User: The target is thymidylate synthase from Aurantiacibacter: MTSVNIETKSKITKTDDCVETVVDEELVLMNIVSGVFYSLKDTGRRAWELLEGEQTFGALVDAMCSEYDVAEQTCRTELAKLIGDLEERSLVQVG

The starting binder is a nanobody, numbered sequentially along its chain: EVQLVESGGGVVQPGGSLRLSCAASGSISSILLMAWYRQAPGKQRELVALILSGGNTLSADSVKGRFTISRVNAKDTVYLQMNSLRPEDTALYYCYMLIRRNKKRVDYWGQGTLVTVSS

In silico complex, binder last:
């Protein structure tokens, strides 16, 4: 059993190696060192957009829960999975 | 001080082929990404294809299988081989490069080369 657990005060930042572009109406993230691509649409794309500047995990959860009228626990779990996926691919750093 | 020079555009019949090229000049230390974008009249500029410094590529679905992006490291040159051209490929094609200069990422755009696909 694998769980992703990110603390509320953890700082989430986009890495310097990440660039992004829109392809066929999806947001494509690219790590220009590893050559890894990762596509975001719908809520995942919106979460990425909310990471402009410095953002704590808790602030991201609050913003997403407010926008999508979803239970905080569900939002926190789904966002933690997303952030874990992005960190694994070196598209964000979790501090 | 970096300039991008495109060439290879022109008029071609449907089903034909063209090869676009773009060469960077000036003081270049590392090119992170090279790409081709296009803009048809009345439409937004859209990505056609890109190639990362490591060689991985990405193309729009509308050109997949027909267009191939490639690069020549020794010349800081990117190519777009365009096969099986269609009238909807008519557009101004722009070269784009993302370059690392002095610890910053700086982007550059060419002036564009026109491709017209018509009978």
């Amino acid at each position: 059993m694998t769980s992703v657990n990110i603390e509320t005060k953890s700082k989430i930042t986009k890495t310097d190696d990440c660039v992004e572009t829109v392809v066929d109406e999806e947001l494509v993230l690219m790590n220009i060192v590893s050559g890894v691509f990762y596509s975001l649409k719908d809520t995942g794309r919106r979460a990425w957009e909310l990471l402009e500047g410095e953002q704590t995990f808790g602030a991201l959860v609050d913003a997403m829960c407010s926008e999508y009228d979803v239970a905080e626990q569900t939002c926190r779990t789904e966002l933690a999975k997303l952030i874990g996926d992005l960190e694994e691919r070196s598209l964000v750093q979790v501090g | 001080e970096v300039q991008l020079v495109e060439s290879g555009g022109g008029v071609v019949q449907p089903g034909g082929s063209l090869r676009l090229s773009c060469a960077a000049s000036g003081s270049i230390s590392s090119i992170l990404l090279m790409a081709w974008y296009r803009q048809a009249p009345g439409k937004q500029r859209e990505l056609v294809a890109l190639i990362l410094s490591g060689g991985n590529t990405l193309s729009a679905d509308s050109v997949k299988g027909r267009f191939t992006i490639s690069r020549v490291n020794a010349k800081d040159t990117v190519y777009l081989q365009m096969n099986s051209l269609r009238p909807e490929d008519t557009a101004l094609y722009y070269c784009y490069m993302l370059i690392r200069r002095n610890k910053k990422r700086v982007d550059y755009w060419g002036q564009g080369t026109l491709v017209t696909v018509s009978s």

Reply: All structures and changes in binding described here are computed predictions, not measurements.

User: The reference is the best design so far, initially the starting nanobody. Does mutating it from L to F at positions 32 and 33 and N to D at 56 make binding worse?

Reply: Yes, predicted binding is worse. In the reference, L32 rests against target I32, L33 grazes target V19 and M30, and N56 hydrogen-bonds to the target's G35 backbone. The variant has no reliable pose, but two bulky rings and a new charge may fit this mostly nonpolar surface poorly.

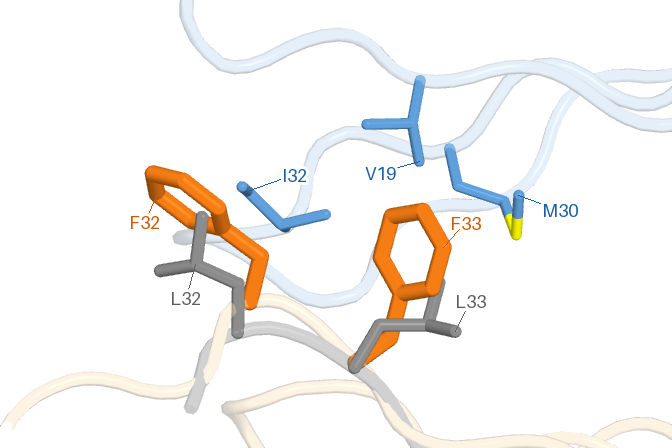
L to F at 32 and 33, overlaid on the reference pose near target V19, M30 and I32, with old side chains gray, new ones orange and target residues blue. Only one of the repeated predictions is pictured each time, with dashes for its possible hydrogen bonds; only those that persist from model to model count as bonds in the text.

User: Imagine L to V at 33, L to A at 52 and R to Y at 105. How would affinity compare?

Reply: Predicted affinity is far lower, with no dependable pose. L52 lies against target G35 and F37, and R105 hydrogen-bonds to the backbone of target D16 and C18. Shrinking both leucines could leave gaps, and tyrosine lacks arginine's flexible, charged tip.

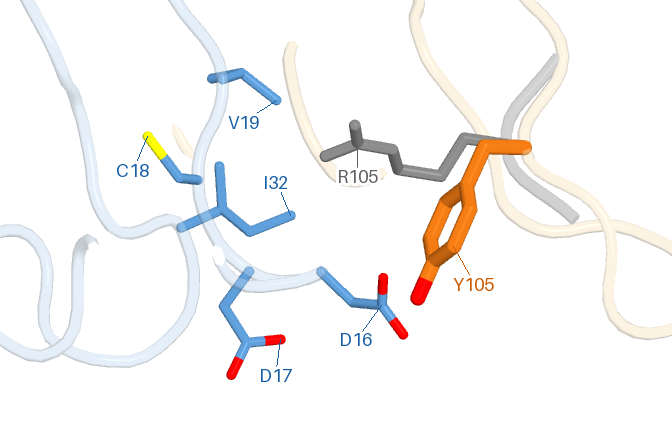
R to Y at 105, overlaid on the reference pose near target D16 and C18.

User: Can L to H at 52 with R to I at 105 be regarded as beneficial?

Reply: No, the pair is predicted to be detrimental. The new contacts are uncertain, but histidine brings polarity beside target F37, and isoleucine's side chain cannot make arginine's hydrogen bonds.

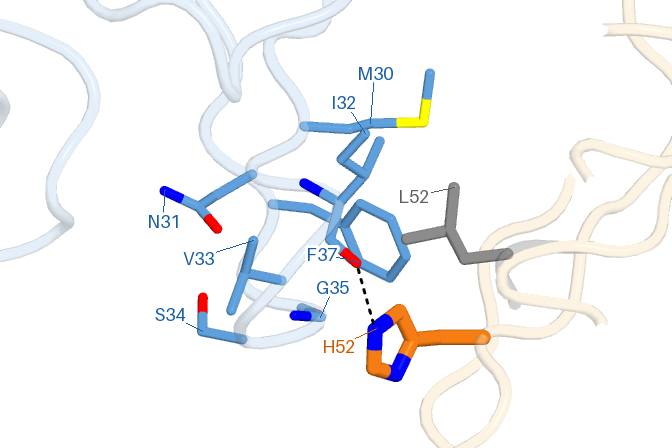
L to H at 52, near target G35 and F37.

User: How do L to G at 32 and R to K at 105 alter recognition?

Reply: Predicted recognition is about unchanged, so the reference stays. Glycine gives up most of the contact with target I32. Lysine keeps the backbone bonds to target D16 and C18 and leans on D16, V19 and I32. Binder L98 also settles against target V19 and I32, so gains may offset the loss.

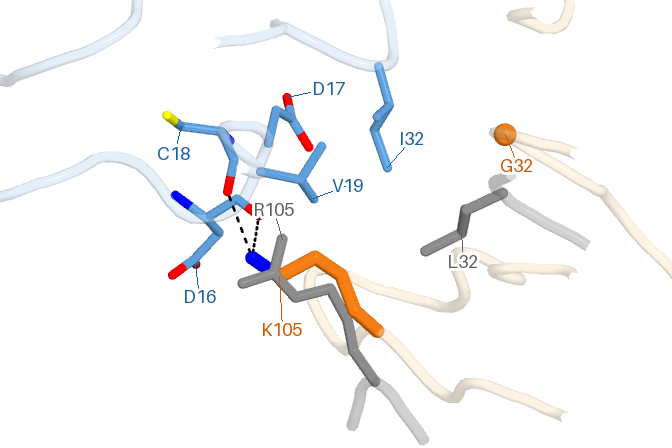
R to K at 105 and L to G at 32, near target D16, C18, V19 and I32.

User: Is L to V at 32 with S to N at 59 favourable or unfavourable?

Reply: Strongly unfavourable in the prediction, with no trustworthy pose. L32 contacts target I32, while S59 only brushes target V23. Those contacts do not explain so large a drop.

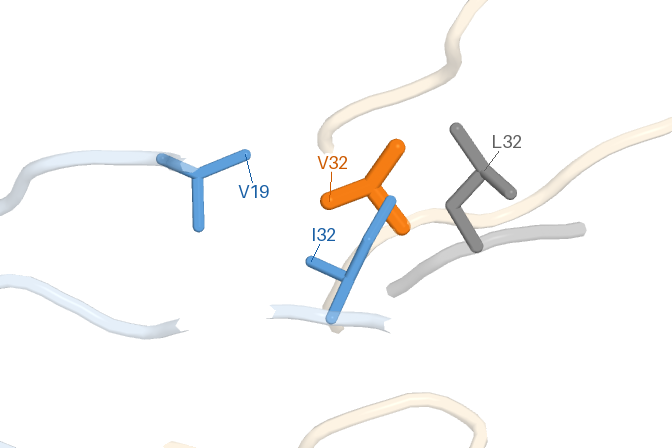
L to V at 32, near target V19 and I32.

User: What consequence do L to N at 50 and R to L at 105 have?

Reply: Modelled binding becomes much weaker, and the binder cannot be placed reliably. L50 covers target M30 and F37, a greasy patch probably ill suited to asparagine, while leucine at 105 has no side-chain hydrogen-bond donor.

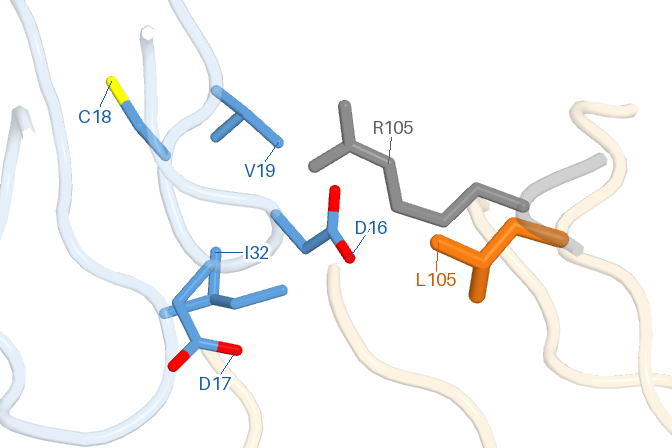
R to L at 105, overlaid on the reference pose near target D16 and C18.

User: Is a design with S to F at 53, L to F at 58 and R to K at 105 worse than the reference?

Reply: Yes, it is predicted to be worse, and its pose is uncertain. Lysine was tolerated earlier, so suspicion falls on the rings. S53 skims target I32, and L58 nestles among target V23, V28 and F37, where extra bulk may not fit.

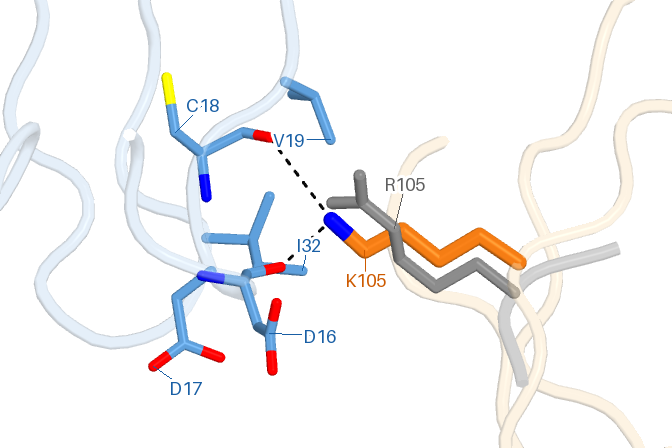
R to K at 105, near target D16 and C18.

User: Suppose we make S to Y at 59 and R to G at 105. How does affinity compare?

Reply: Expected affinity is lower, without a settled pose. Glycine removes the side chain that reaches the target's D16 and C18 backbone, and tyrosine could crowd target V23.

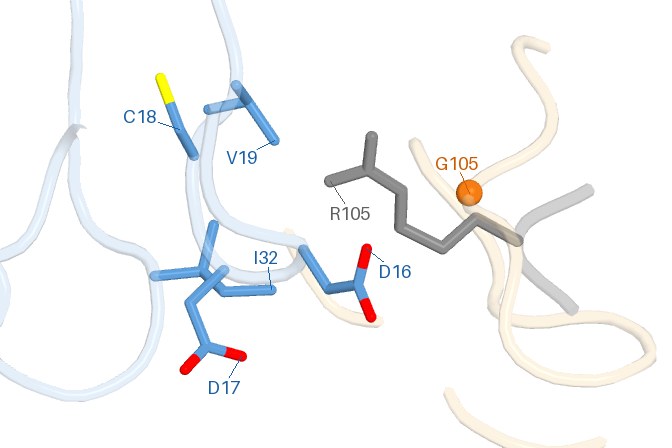
R to G at 105, near target D16 and C18.

User: Do L to I at 52, L to V at 98 and R to Y at 100 benefit engagement?

Reply: No, they are predicted to be very detrimental, and no clear pose emerges. Isoleucine's earlier branching might disturb the fit on target G35 and F37. However, L98, lightly touching target V19, and R100, with no steady contact, could also matter.

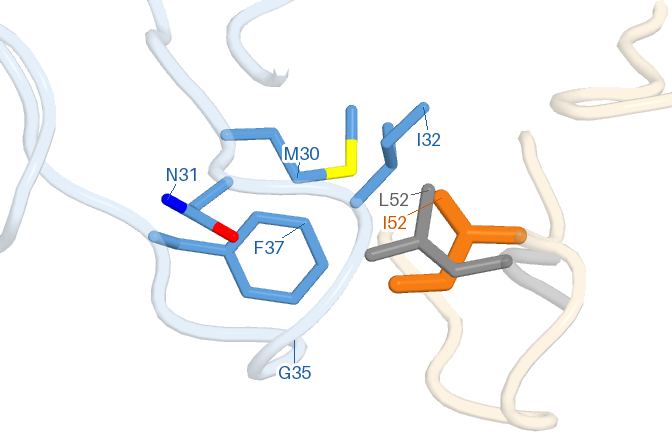
L to I at 52, near target G35 and F37.

User: What happens to recognition with L to F at 50 and S to D at 53?

Reply: It worsens in the model, which gives no firm placement. Phenylalanine may be too large against target M30 and F37, and aspartate puts a charge near nonpolar target I32.

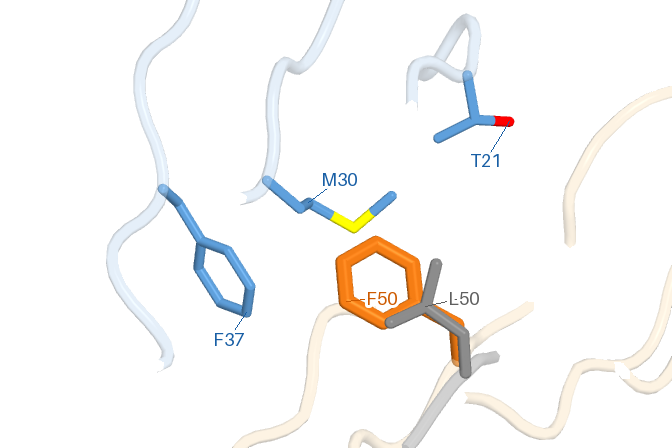
L to F at 50, near target T21, M30 and F37.

User: Are L to R at 98 and R to Q at 105 favourable or unfavourable?

Reply: Neither; they look neutral in the prediction and are not kept. R98, like leucine, grazes target V19, and now E20 too. Glutamine preserves the bonds to the target's D16 and C18 backbone, suggesting that donating hydrogen bonds matters more here than charge. Binder L33 gains contact with target V19 and R100 forms a salt bridge with target D17, while L50 loses target F37.

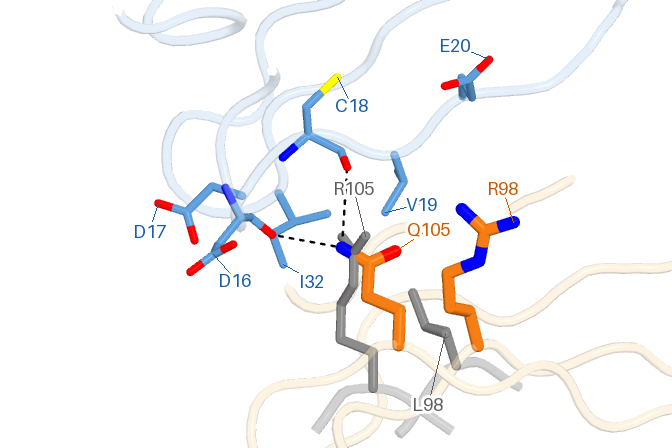
R to Q at 105 and L to R at 98, near target D16, C18, V19 and E20.

User: What do L to G at 32, N to D at 56 and T to N at 57 do to binding?

Reply: Predicted binding becomes weaker, with the pose unresolved. N56 bonds to the target's G35 backbone and lies against F37, which T57 just touches. Glycine at 32 was tolerated alongside K105, so aspartate, lacking asparagine's donor group, is a plausible but unproven cause.

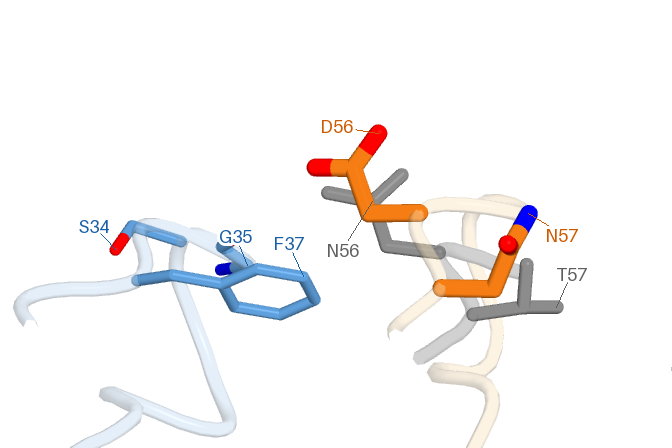
N to D at 56 and T to N at 57, near target G35 and F37.

User: Is the design with G to Q at 54 and K to R at 104 worse than the reference?

Reply: No, it is predicted to be better and becomes the reference. G54 made no steady contact, whereas glutamine hydrogen-bonds to the backbone of target I32 and V33. Position 104 makes no lasting contact either way, so Q54 is the likelier contributor, though it is not tested alone.

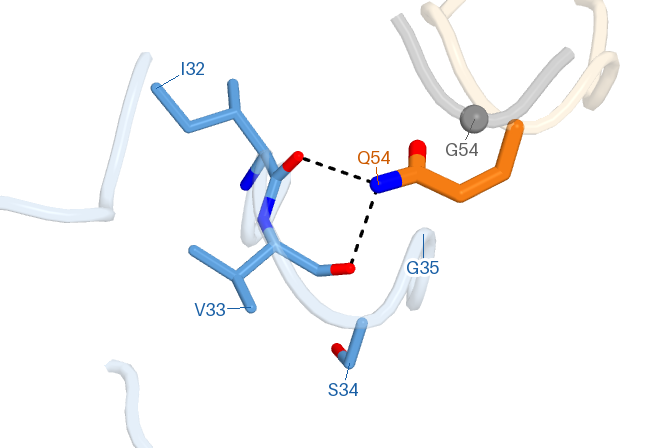
G to Q at 54, near target I32 and V33.

User: Imagine adding R to I at 101, K to G at 103 and R to K at 105. How would affinity compare?

Reply: Predicted affinity is higher, and all three carry forward. R105 in the reference bonds only to the target's D16 backbone, while lysine reaches C18 as well. Binder R100 gains a salt bridge with target D16. Positions 101 and 103 make no steady contact before or after, but might reshape CDR3.

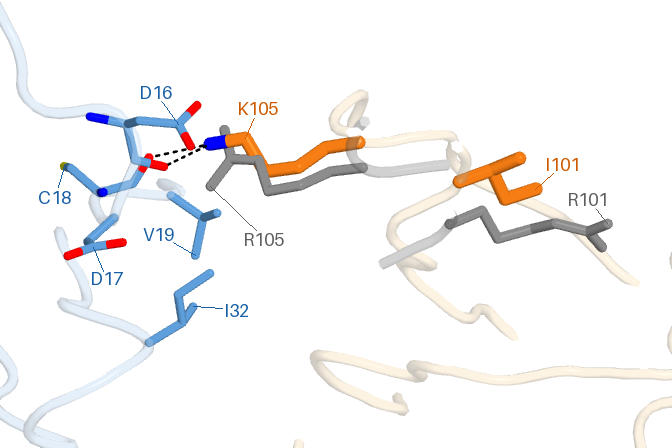
R to K at 105 and R to I at 101, near target D16, D17 and C18.

User: Can L to V at 50 with Q to F at 54 be considered beneficial?

Reply: No, the predicted effect is severely detrimental. Valine still contacts target M30, as leucine does. Phenylalanine rests on target V33 but loses glutamine's backbone bonds to I32 and V33, which suggests that nonpolar contact cannot replace them. The smaller valine may also contribute.

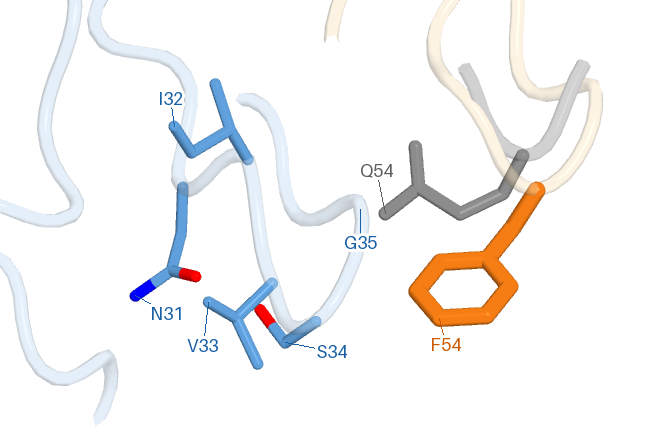
Q to F at 54, near target I32 and V33.

User: How do L to Y at 50 and Q to N at 54 alter recognition?

Reply: Modelled recognition worsens greatly, leaving no credible pose. Tyrosine may crowd target M30, and asparagine, one carbon shorter than glutamine, may fall short of the target's I32 and V33 backbone.

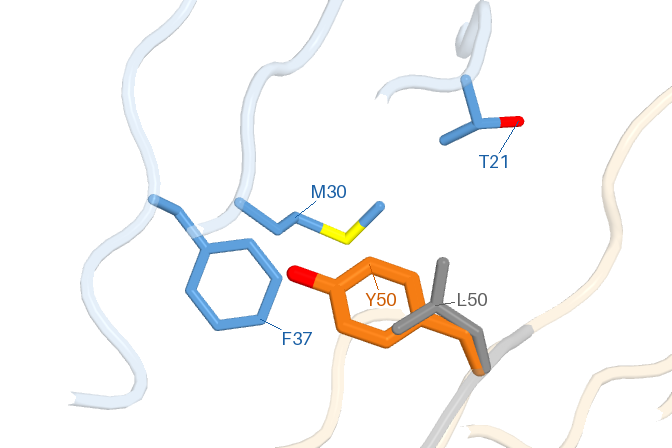
L to Y at 50, overlaid on the reference pose near target T21, M30 and F37.

User: Are L to N at 50, N to P at 56 and S to W at 59 favourable or unfavourable?

Reply: Very unfavourable by prediction, with placement in doubt. Asparagine puts polarity against target M30, proline cannot donate a hydrogen bond to target G35, and tryptophan adds bulk near target V23. Any could be responsible.

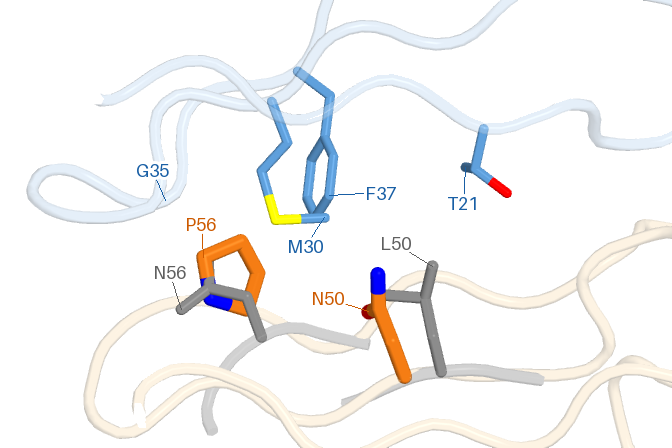
N to P at 56 and L to N at 50, near target M30, G35 and F37.

User: What consequence do S to G at 29 and L to P at 32 have?

Reply: Predicted binding becomes stronger, and this design becomes the reference. Proline keeps leucine's contact with target I32, and position 29 has no steady contact in either form. Binder R100 switches its salt bridge from target D16 to D17. The contacts do not clearly explain the gain, though proline may stiffen CDR1.

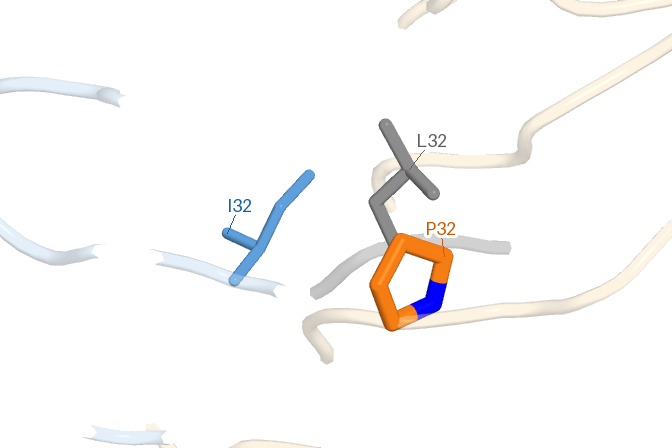
L to P at 32, near target I32.

User: Which design is best overall?

Reply: That last one, predicted to bind far better than the start, with moderate confidence in its interface. It carries G29, P32, Q54, I101, G103, R104 and K105: EVQLVESGGGVVQPGGSLRLSCAASGSIGSIPLMAWYRQAPGKQRELVALILSQGNTLSADSVKGRFTISRVNAKDTVYLQMNSLRPEDTALYYCYMLIRINGRKVDYWGQGTLVTVSS

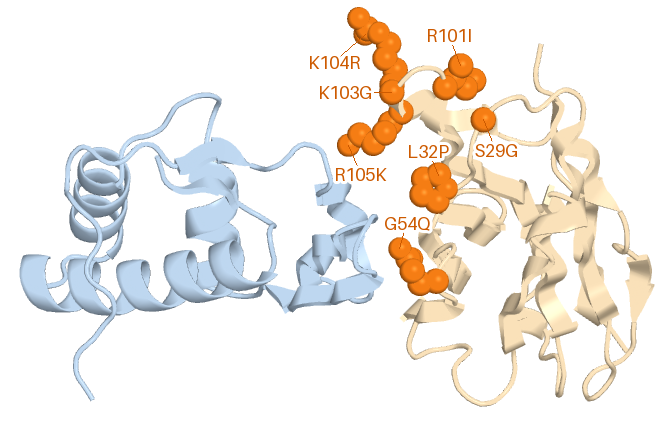
The final complex, with the target pale blue, the binder pale orange and side chains differing from the start as orange spheres.

User: What does this target want from a binder?

Reply: The predictions favour a nonpolar centre, with binder L33 and L50 on target M30, L52 on G35 and F37, L58 on V23, V28 and F37, L47 on V23, and P32 on I32. Binder N56 also lies on target G35 and F37, and D61 makes a backbone hydrogen bond with target D24 despite their like charges.

Around that centre, they favour long polar side chains: glutamine at 54 for the target's I32 and V33 backbone, a donor such as lysine at 105 for its D16 backbone, and arginine at 100 to pair with its D17.

They disfavour replacing the leucines at 50, 52 and 58, changing N56 or Q54, enlarging S53 or S59, and putting glycine or a hydrophobic residue at 105. Since every design combines mutations, these preferences for single positions remain inferences.